# Changing a minibinder against a PTS EIIB domain

The target is a PTS EIIB type-4 domain-containing protein from Collinsella.

Target sequence: MAQPKILLTRIDDRFIYGQDVELWNEAVGSNLVLIVNDEIAADSRQWAPMRVAAPEGVWTRFFSVQKAIDIIHTATPRQLILIMVASPSDALALVKGGVPIAKISIGHMQAGEGKRSATPAVAVDDTDIAAFKELQKLGIELEIRYLPSFAPDSIGNLFN

Starting binder: MLTPEEILRRMLKTLESVKGDIEDLAKAIDEGDEERAENLIESIEEKIEFIQILAGLYFYVKELRRRQ

All structures and effects on binding described here are computed by a model, not measured.

## R10Q + E46S

The binder's Arg10 hydrogen-bonds to the target backbone at Arg51, Val52 and Ala54, and its Glu46 forms salt bridges with target Arg51 and Arg61. What happens when both become neutral?

Predicted affinity decreases sharply. The model cannot place this mutant reliably, so its contacts are unknown, though either lost charge could matter.

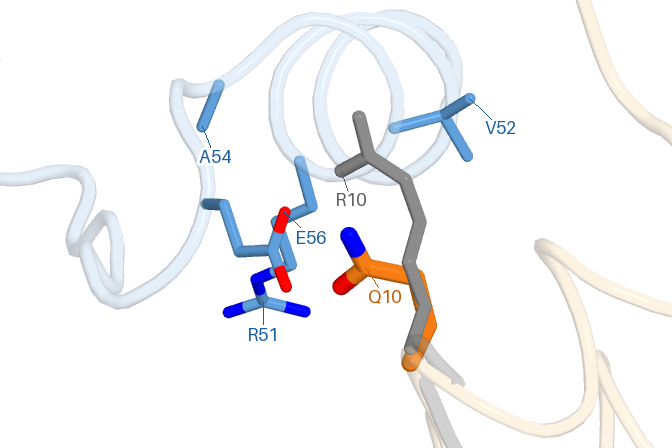
R10Q near target Arg51, Val52, Ala54 and Glu56, with the old side chain gray, the new one orange and target residues blue. Each close-up shows one of several predicted models, with close polar atoms joined by dashes; the text counts only contacts that most of the models share.

## R36K + K47R + F50W

Binder Arg36 hydrogen-bonds to the backbone of target Thr74 and Ala75. Binder Lys47 lies against target Trp59, and Phe50 against Ala48, Arg51, Val52 and Trp59. Are similar side chains interchangeable here?

The mutant comes out far behind in the prediction. Arg47 and Trp50 keep their predecessors' partners, but Lys36 only rests on target Thr74. Its lost hydrogen bonds are a plausible cause.

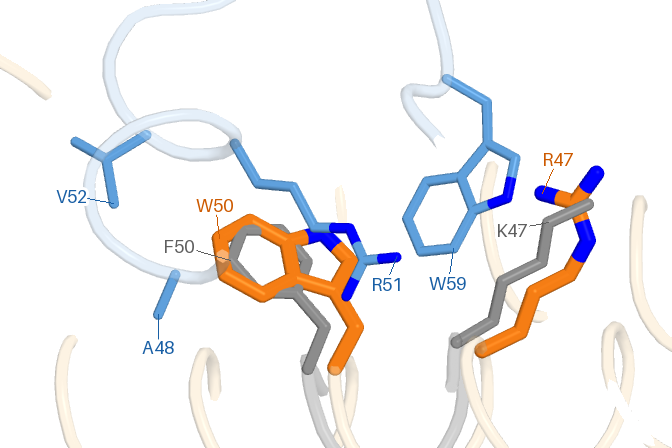
F50W and K47R beside target Ala48, Arg51, Val52 and Trp59.

## L2K + F50L

Binder Leu2 touches target Val52, next to the patch Phe50 covers. How do lysine and leucine fare in their places?

The modelled interaction gets weaker. Lys2 makes no lasting contact, and Leu50 reaches only target Trp59, probably leaving too much nonpolar surface uncovered.

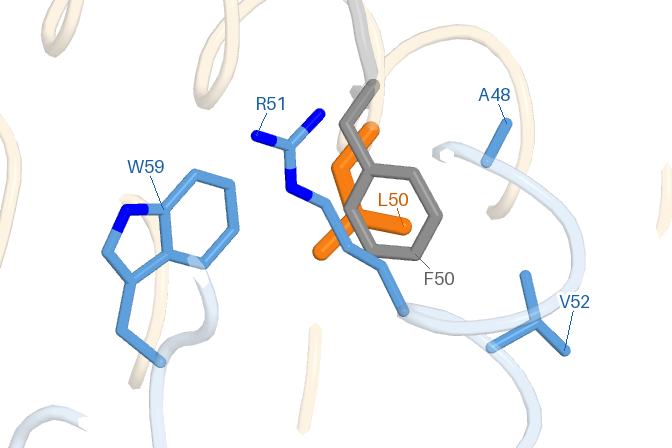
F50L with target Ala48, Arg51, Val52 and Trp59.

## E35A + K47M

Binder Glu35 rests on target Thr74, and Lys47 on target Trp59. What does removing both charges do?

Predicted affinity increases, and this mutant becomes the running best. Ala35 only grazes Thr74, Met47 stays on Trp59, and binder Ser43 now meets target Arg61. Methionine may suit the aromatic ring better, though either change could be responsible.

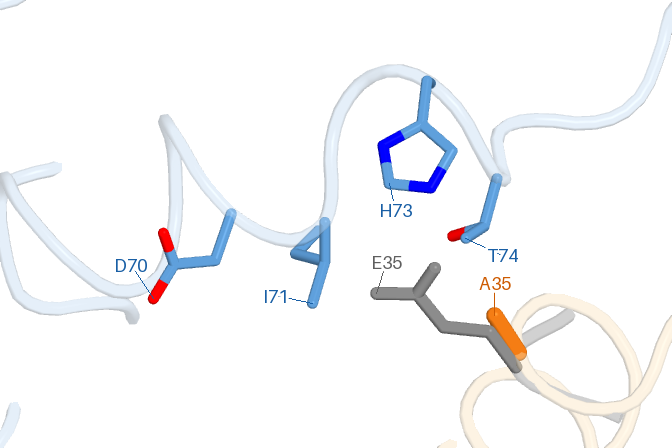
E35A near target Asp70, Ile71, His73 and Thr74.

## R36E + N39H

Beside Arg36 and its bonds to the target backbone, binder Asn39 hydrogen-bonds to target Arg61 and Thr74. How do glutamate and histidine compare?

The mutant scores far below the running best. Glu36 hardly reaches the target, His39 leans on target Ile71 and Thr74 without hydrogen bonds, and binder Glu42 loses its bridge to Arg61. This polar network seems to matter.

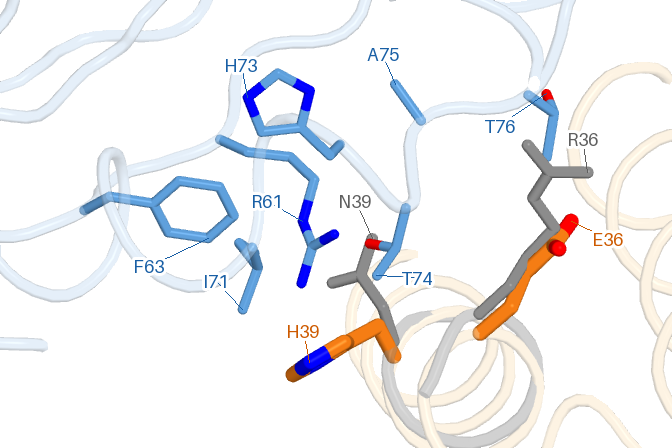
N39H and R36E among target Arg61, Ile71, Thr74, Ala75 and Thr76.

## R9K + E46D

Binder Arg9 pairs with target Glu56, and Glu46 with target Arg51 and Arg61. Is keeping the charges enough?

The modelled interaction gets much weaker. Lys9 retains its salt bridge, but Asp46 pairs only with Arg51, and binder Glu42 also loses Arg61. Aspartate appears too short to span both arginines.

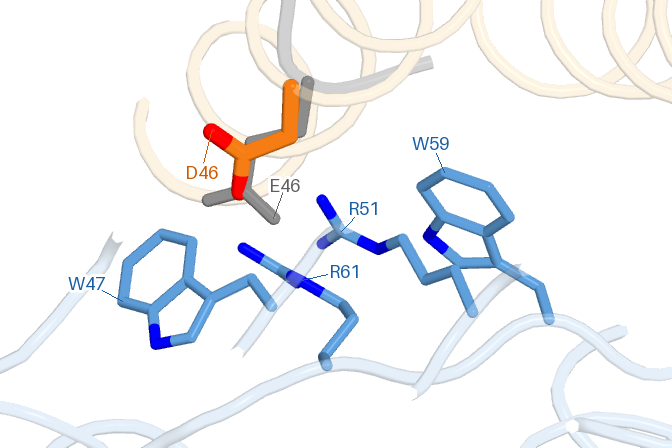
E46D with target Trp47, Arg51, Trp59 and Arg61.

## E6W + E46R

Binder Glu6 only brushes target Glu56, while Glu46 bridges the target's arginines. What follows from adding a ring and reversing a charge?

This mutant is far inferior by the score. Trp6 settles on target Val52 as binder Leu2 leaves it. Arg46 lies against target Trp47 with no salt bridges, and the nearby arginines likely repel it.

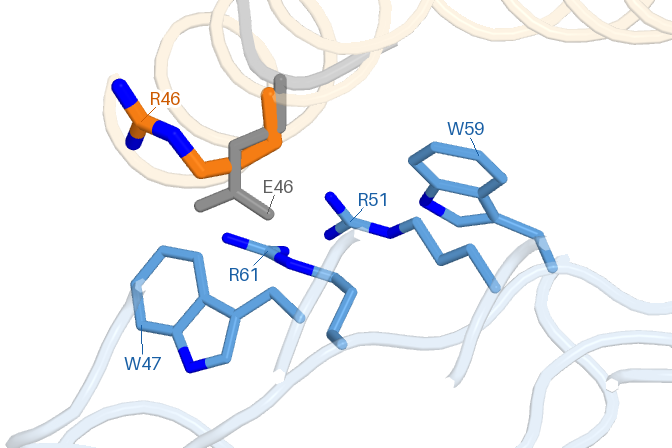
E46R beside target Trp47, Arg51, Trp59 and Arg61.

## S43G + E46Q + F50M

Binder Ser43 touches target Arg61, Glu46 pairs with Arg51 and Arg61, and Phe50 covers Arg51, Val52 and Trp59. What is the effect of changing all three?

Predicted affinity decreases steeply. Gly43 makes little contact, Gln46 hydrogen-bonds only to Arg51, and Met50 touches target Ala48 but misses Val52. The lost salt bridges probably contribute, and glycine may also loosen the helix.

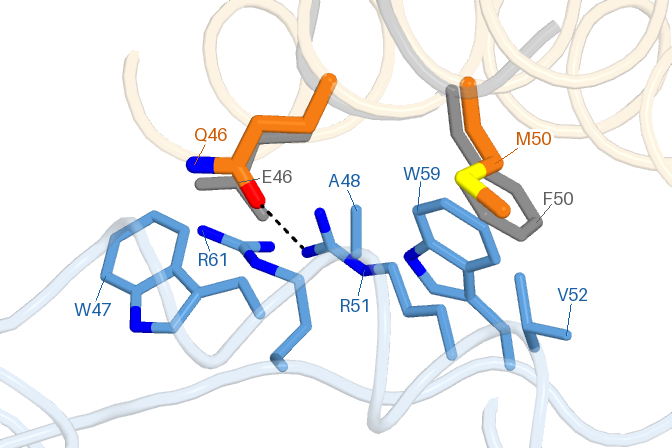
F50M and E46Q near target Ala48, Arg51, Val52, Trp59 and Arg61.

## E42H + E46D

Binder Glu42 forms salt bridges with target Arg61 and Lys67, sharing Arg61 with Glu46. Can histidine and aspartate stand in?

The mutant lands far behind in the prediction. His42 scarcely meets Arg61, and Asp46 again bridges only Arg51. Leaving Arg61 without an acidic partner is the likely cost.

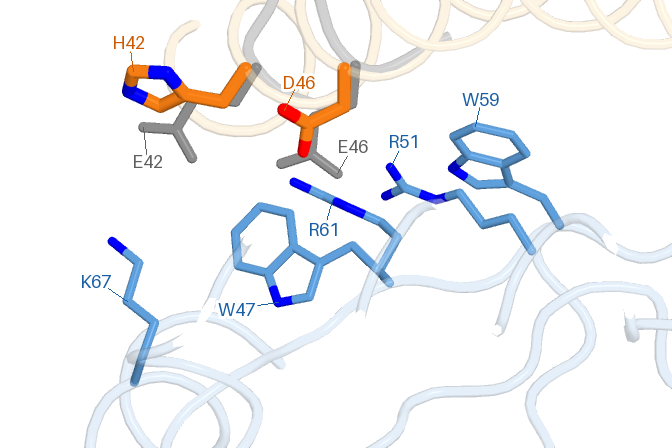
E46D and E42H with target Arg51, Arg61 and Lys67.

## L40Y + E46F

Binder Leu40 sits against target Thr76, and Glu46 pairs with the arginines. How do aromatic rings do here?

The modelled interaction weakens greatly. Tyr40 stays on Thr76, while Phe46 contacts target Trp47, Arg51, Arg61 and Phe62. Broader contact apparently cannot replace charge pairing.

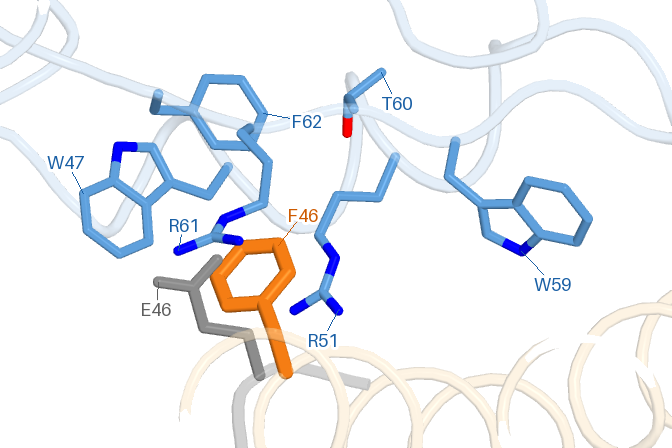
E46F among target Trp47, Arg51, Arg61 and Phe62.

## D24A + E46Q

Binder Asp24 hydrogen-bonds to target Thr76 and pairs with Arg78, while Glu46 pairs with Arg51 and Arg61. What if neither is acidic?

The mutant scores well below the running best. Ala24 just skims Thr76. Gln46 hydrogen-bonds to both Arg51 and Arg61, which suggests that reach without charge is insufficient, although Asp24's loss may share the blame.

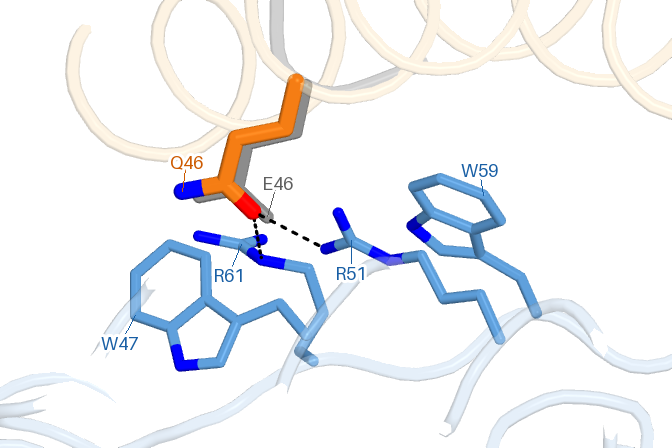
E46Q beside target Trp47, Arg51, Trp59 and Arg61.

## R10K + D21E

Binder Arg10 bonds to the target backbone and touches Glu56, while Asp21 grazes target Arg78 and Gln79. What do two conservative changes bring?

The mutant comes out ahead in the prediction and is the new running best. Lys10 keeps the backbone bonds and lies against target Val52, while Glu21 remains peripheral. Binder Asp24 adds close contact with Arg78, and Ser43 a hydrogen bond to target Trp59. The gain may come from this snugger fit.

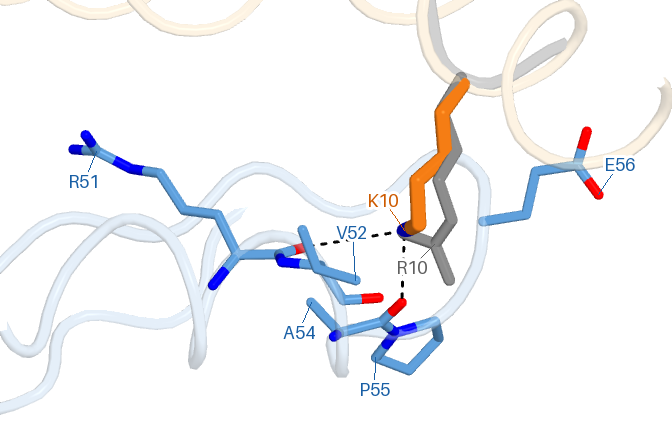
R10K with target Arg51, Val52, Ala54 and Glu56.

## E23Y + E42D + E46L

Binder Glu23 pairs with target Arg78, Glu42 with Arg61 and Lys67, and Glu46 with Arg51 and Arg61. How does replacing these glutamates turn out?

Predicted affinity decreases by a wide margin. Tyr23 and Asp42 make only glancing contact, and Leu46 rests on target Trp59 and Arg61. The loss of all these salt bridges probably explains the drop.

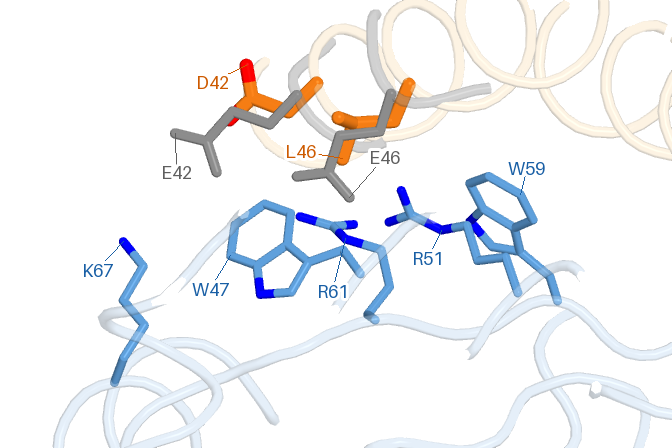
E46L and E42D near target Arg51, Trp59, Arg61 and Lys67.

## K10N + E23A

Binder Lys10 bonds to the target backbone, and Glu23 pairs with target Arg78. Will shorter, neutral residues serve?

The result is far inferior by the score. Asn10 only brushes target Arg51 and Val52, and Ala23 has no steady partner. Both seem to lack the necessary reach and charge.

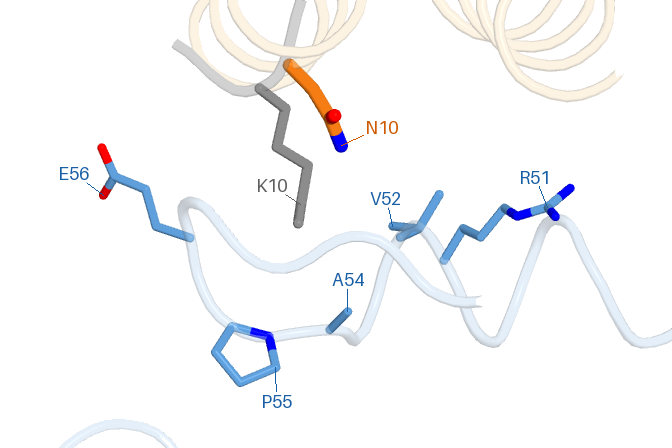
K10N beside target Arg51, Val52, Ala54 and Glu56.

## E23Q + L40F

Binder Glu23 bridges to target Arg78, and Leu40 touches target Thr76. What do an amide and a ring do there?

The modelled interaction gets weaker. Gln23 loses touch with the target. Phe40 reaches target Thr76 and Gln79, but binder Asp24 loses its hold on Thr76, perhaps crowded by the ring.

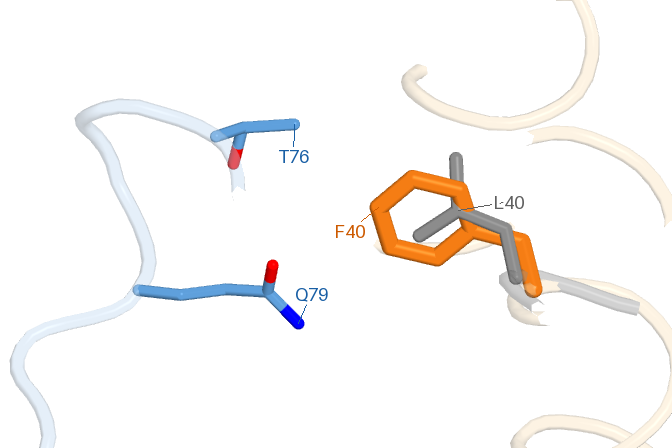
L40F with target Thr76 and Gln79.

## K10M + D24L

Binder Lys10 bonds to the target backbone, while Asp24 engages target Thr76 and Arg78. How do nonpolar residues of similar size compare?

This mutant scores below the running best. Met10 still touches target Val52, and Leu24 touches Thr76 and Arg78, but their hydrogen bonds and salt bridge are gone. Shape alone seems insufficient.

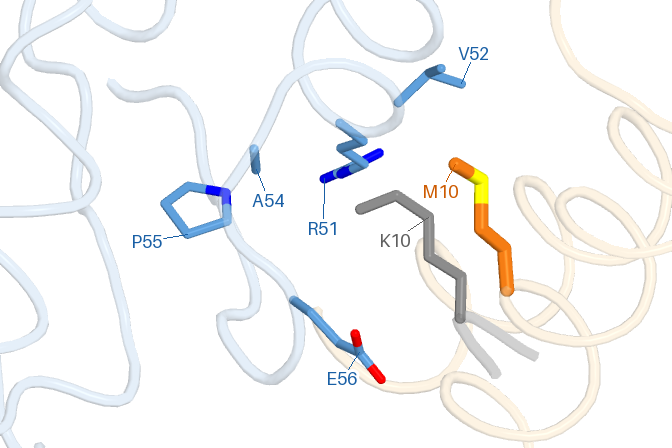
K10M near target Arg51, Val52, Ala54 and Glu56.

## L12E + I22A + I48L

The binder's Leu12, Ile22 and Ile48 make no steady contact with the target. Does changing them matter?

Predicted affinity increases, making this the running best. The new residues also stay clear of the target, so contacts do not explain the gain. An effect on the binder's own helices is possible.

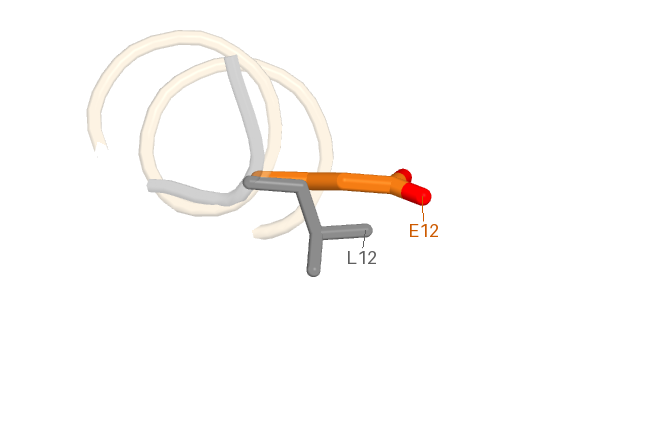
L12E, with no target residue close enough to draw.

## E21Q + D24Y

Binder Glu21 grazes target Trp59 and Gln79, and Asp24 bonds to target Thr76 and Arg78. How do glutamine and tyrosine fare?

The mutant falls behind in the prediction. Gln21 stays marginal, and Tyr24 spreads over target Thr76, Pro77 and Arg78 without polar bonds. Binder Glu23 also loses its bridge, so an unpaired Arg78 is the likely cost.

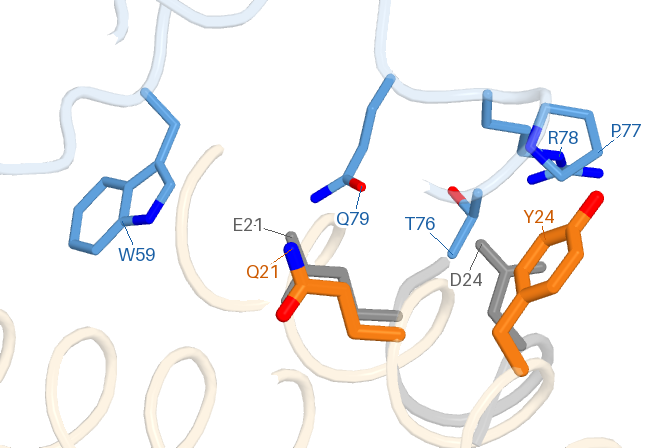
D24Y and E21Q among target Trp59, Thr76, Pro77, Arg78 and Gln79.

## What this target wants from a binder

The best design carries E35A + K47M, R10K + D21E and L12E + I22A + I48L. It scores far above the start, and the model is confident of its interface.

Final binder: MLTPEEILRKMEKTLESVKGEAEDLAKAIDEGDEARAENLIESIEEMLEFIQILAGLYFYVKELRRRQ

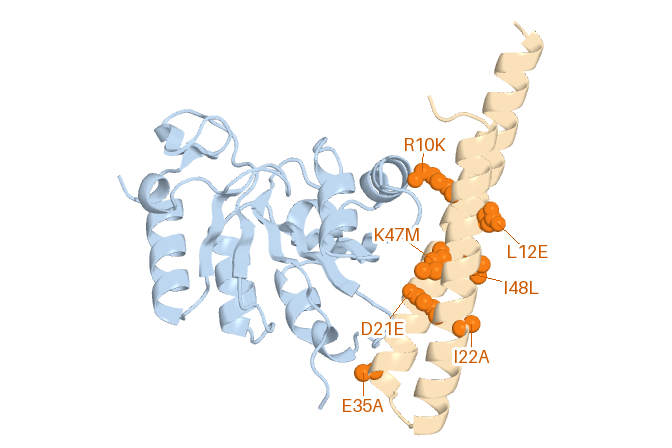
The final complex, with the target pale blue, the binder pale orange and side chains that differ from the start as orange spheres.

Since changes always came in groups, each position's role is inferred. The predictions most consistently favor acids facing the target's basic residues: binder Glu46 for Arg51 and Arg61, Glu42 for Arg61 and Lys67, and Glu23 and Asp24 for Arg78. Every mutant that replaces Glu46 scores far lower.

They also favor long, positive side chains that hydrogen-bond to the target backbone, with binder Lys10 at Val52 and Ala54, and Arg36 at Thr74 and Ala75. Binder Asn39 and Ser43 add hydrogen bonds, and Arg9 pairs with target Glu56. Nonpolar contact comes from binder Phe50, Met47 and Leu2 around target Val52 and Trp59, and from Leu40 on target Thr76.

By these predictions, avoid shortening or neutralizing the interface glutamates, placing positive charge at binder position 46, or trading salt bridges and hydrogen bonds for bulk.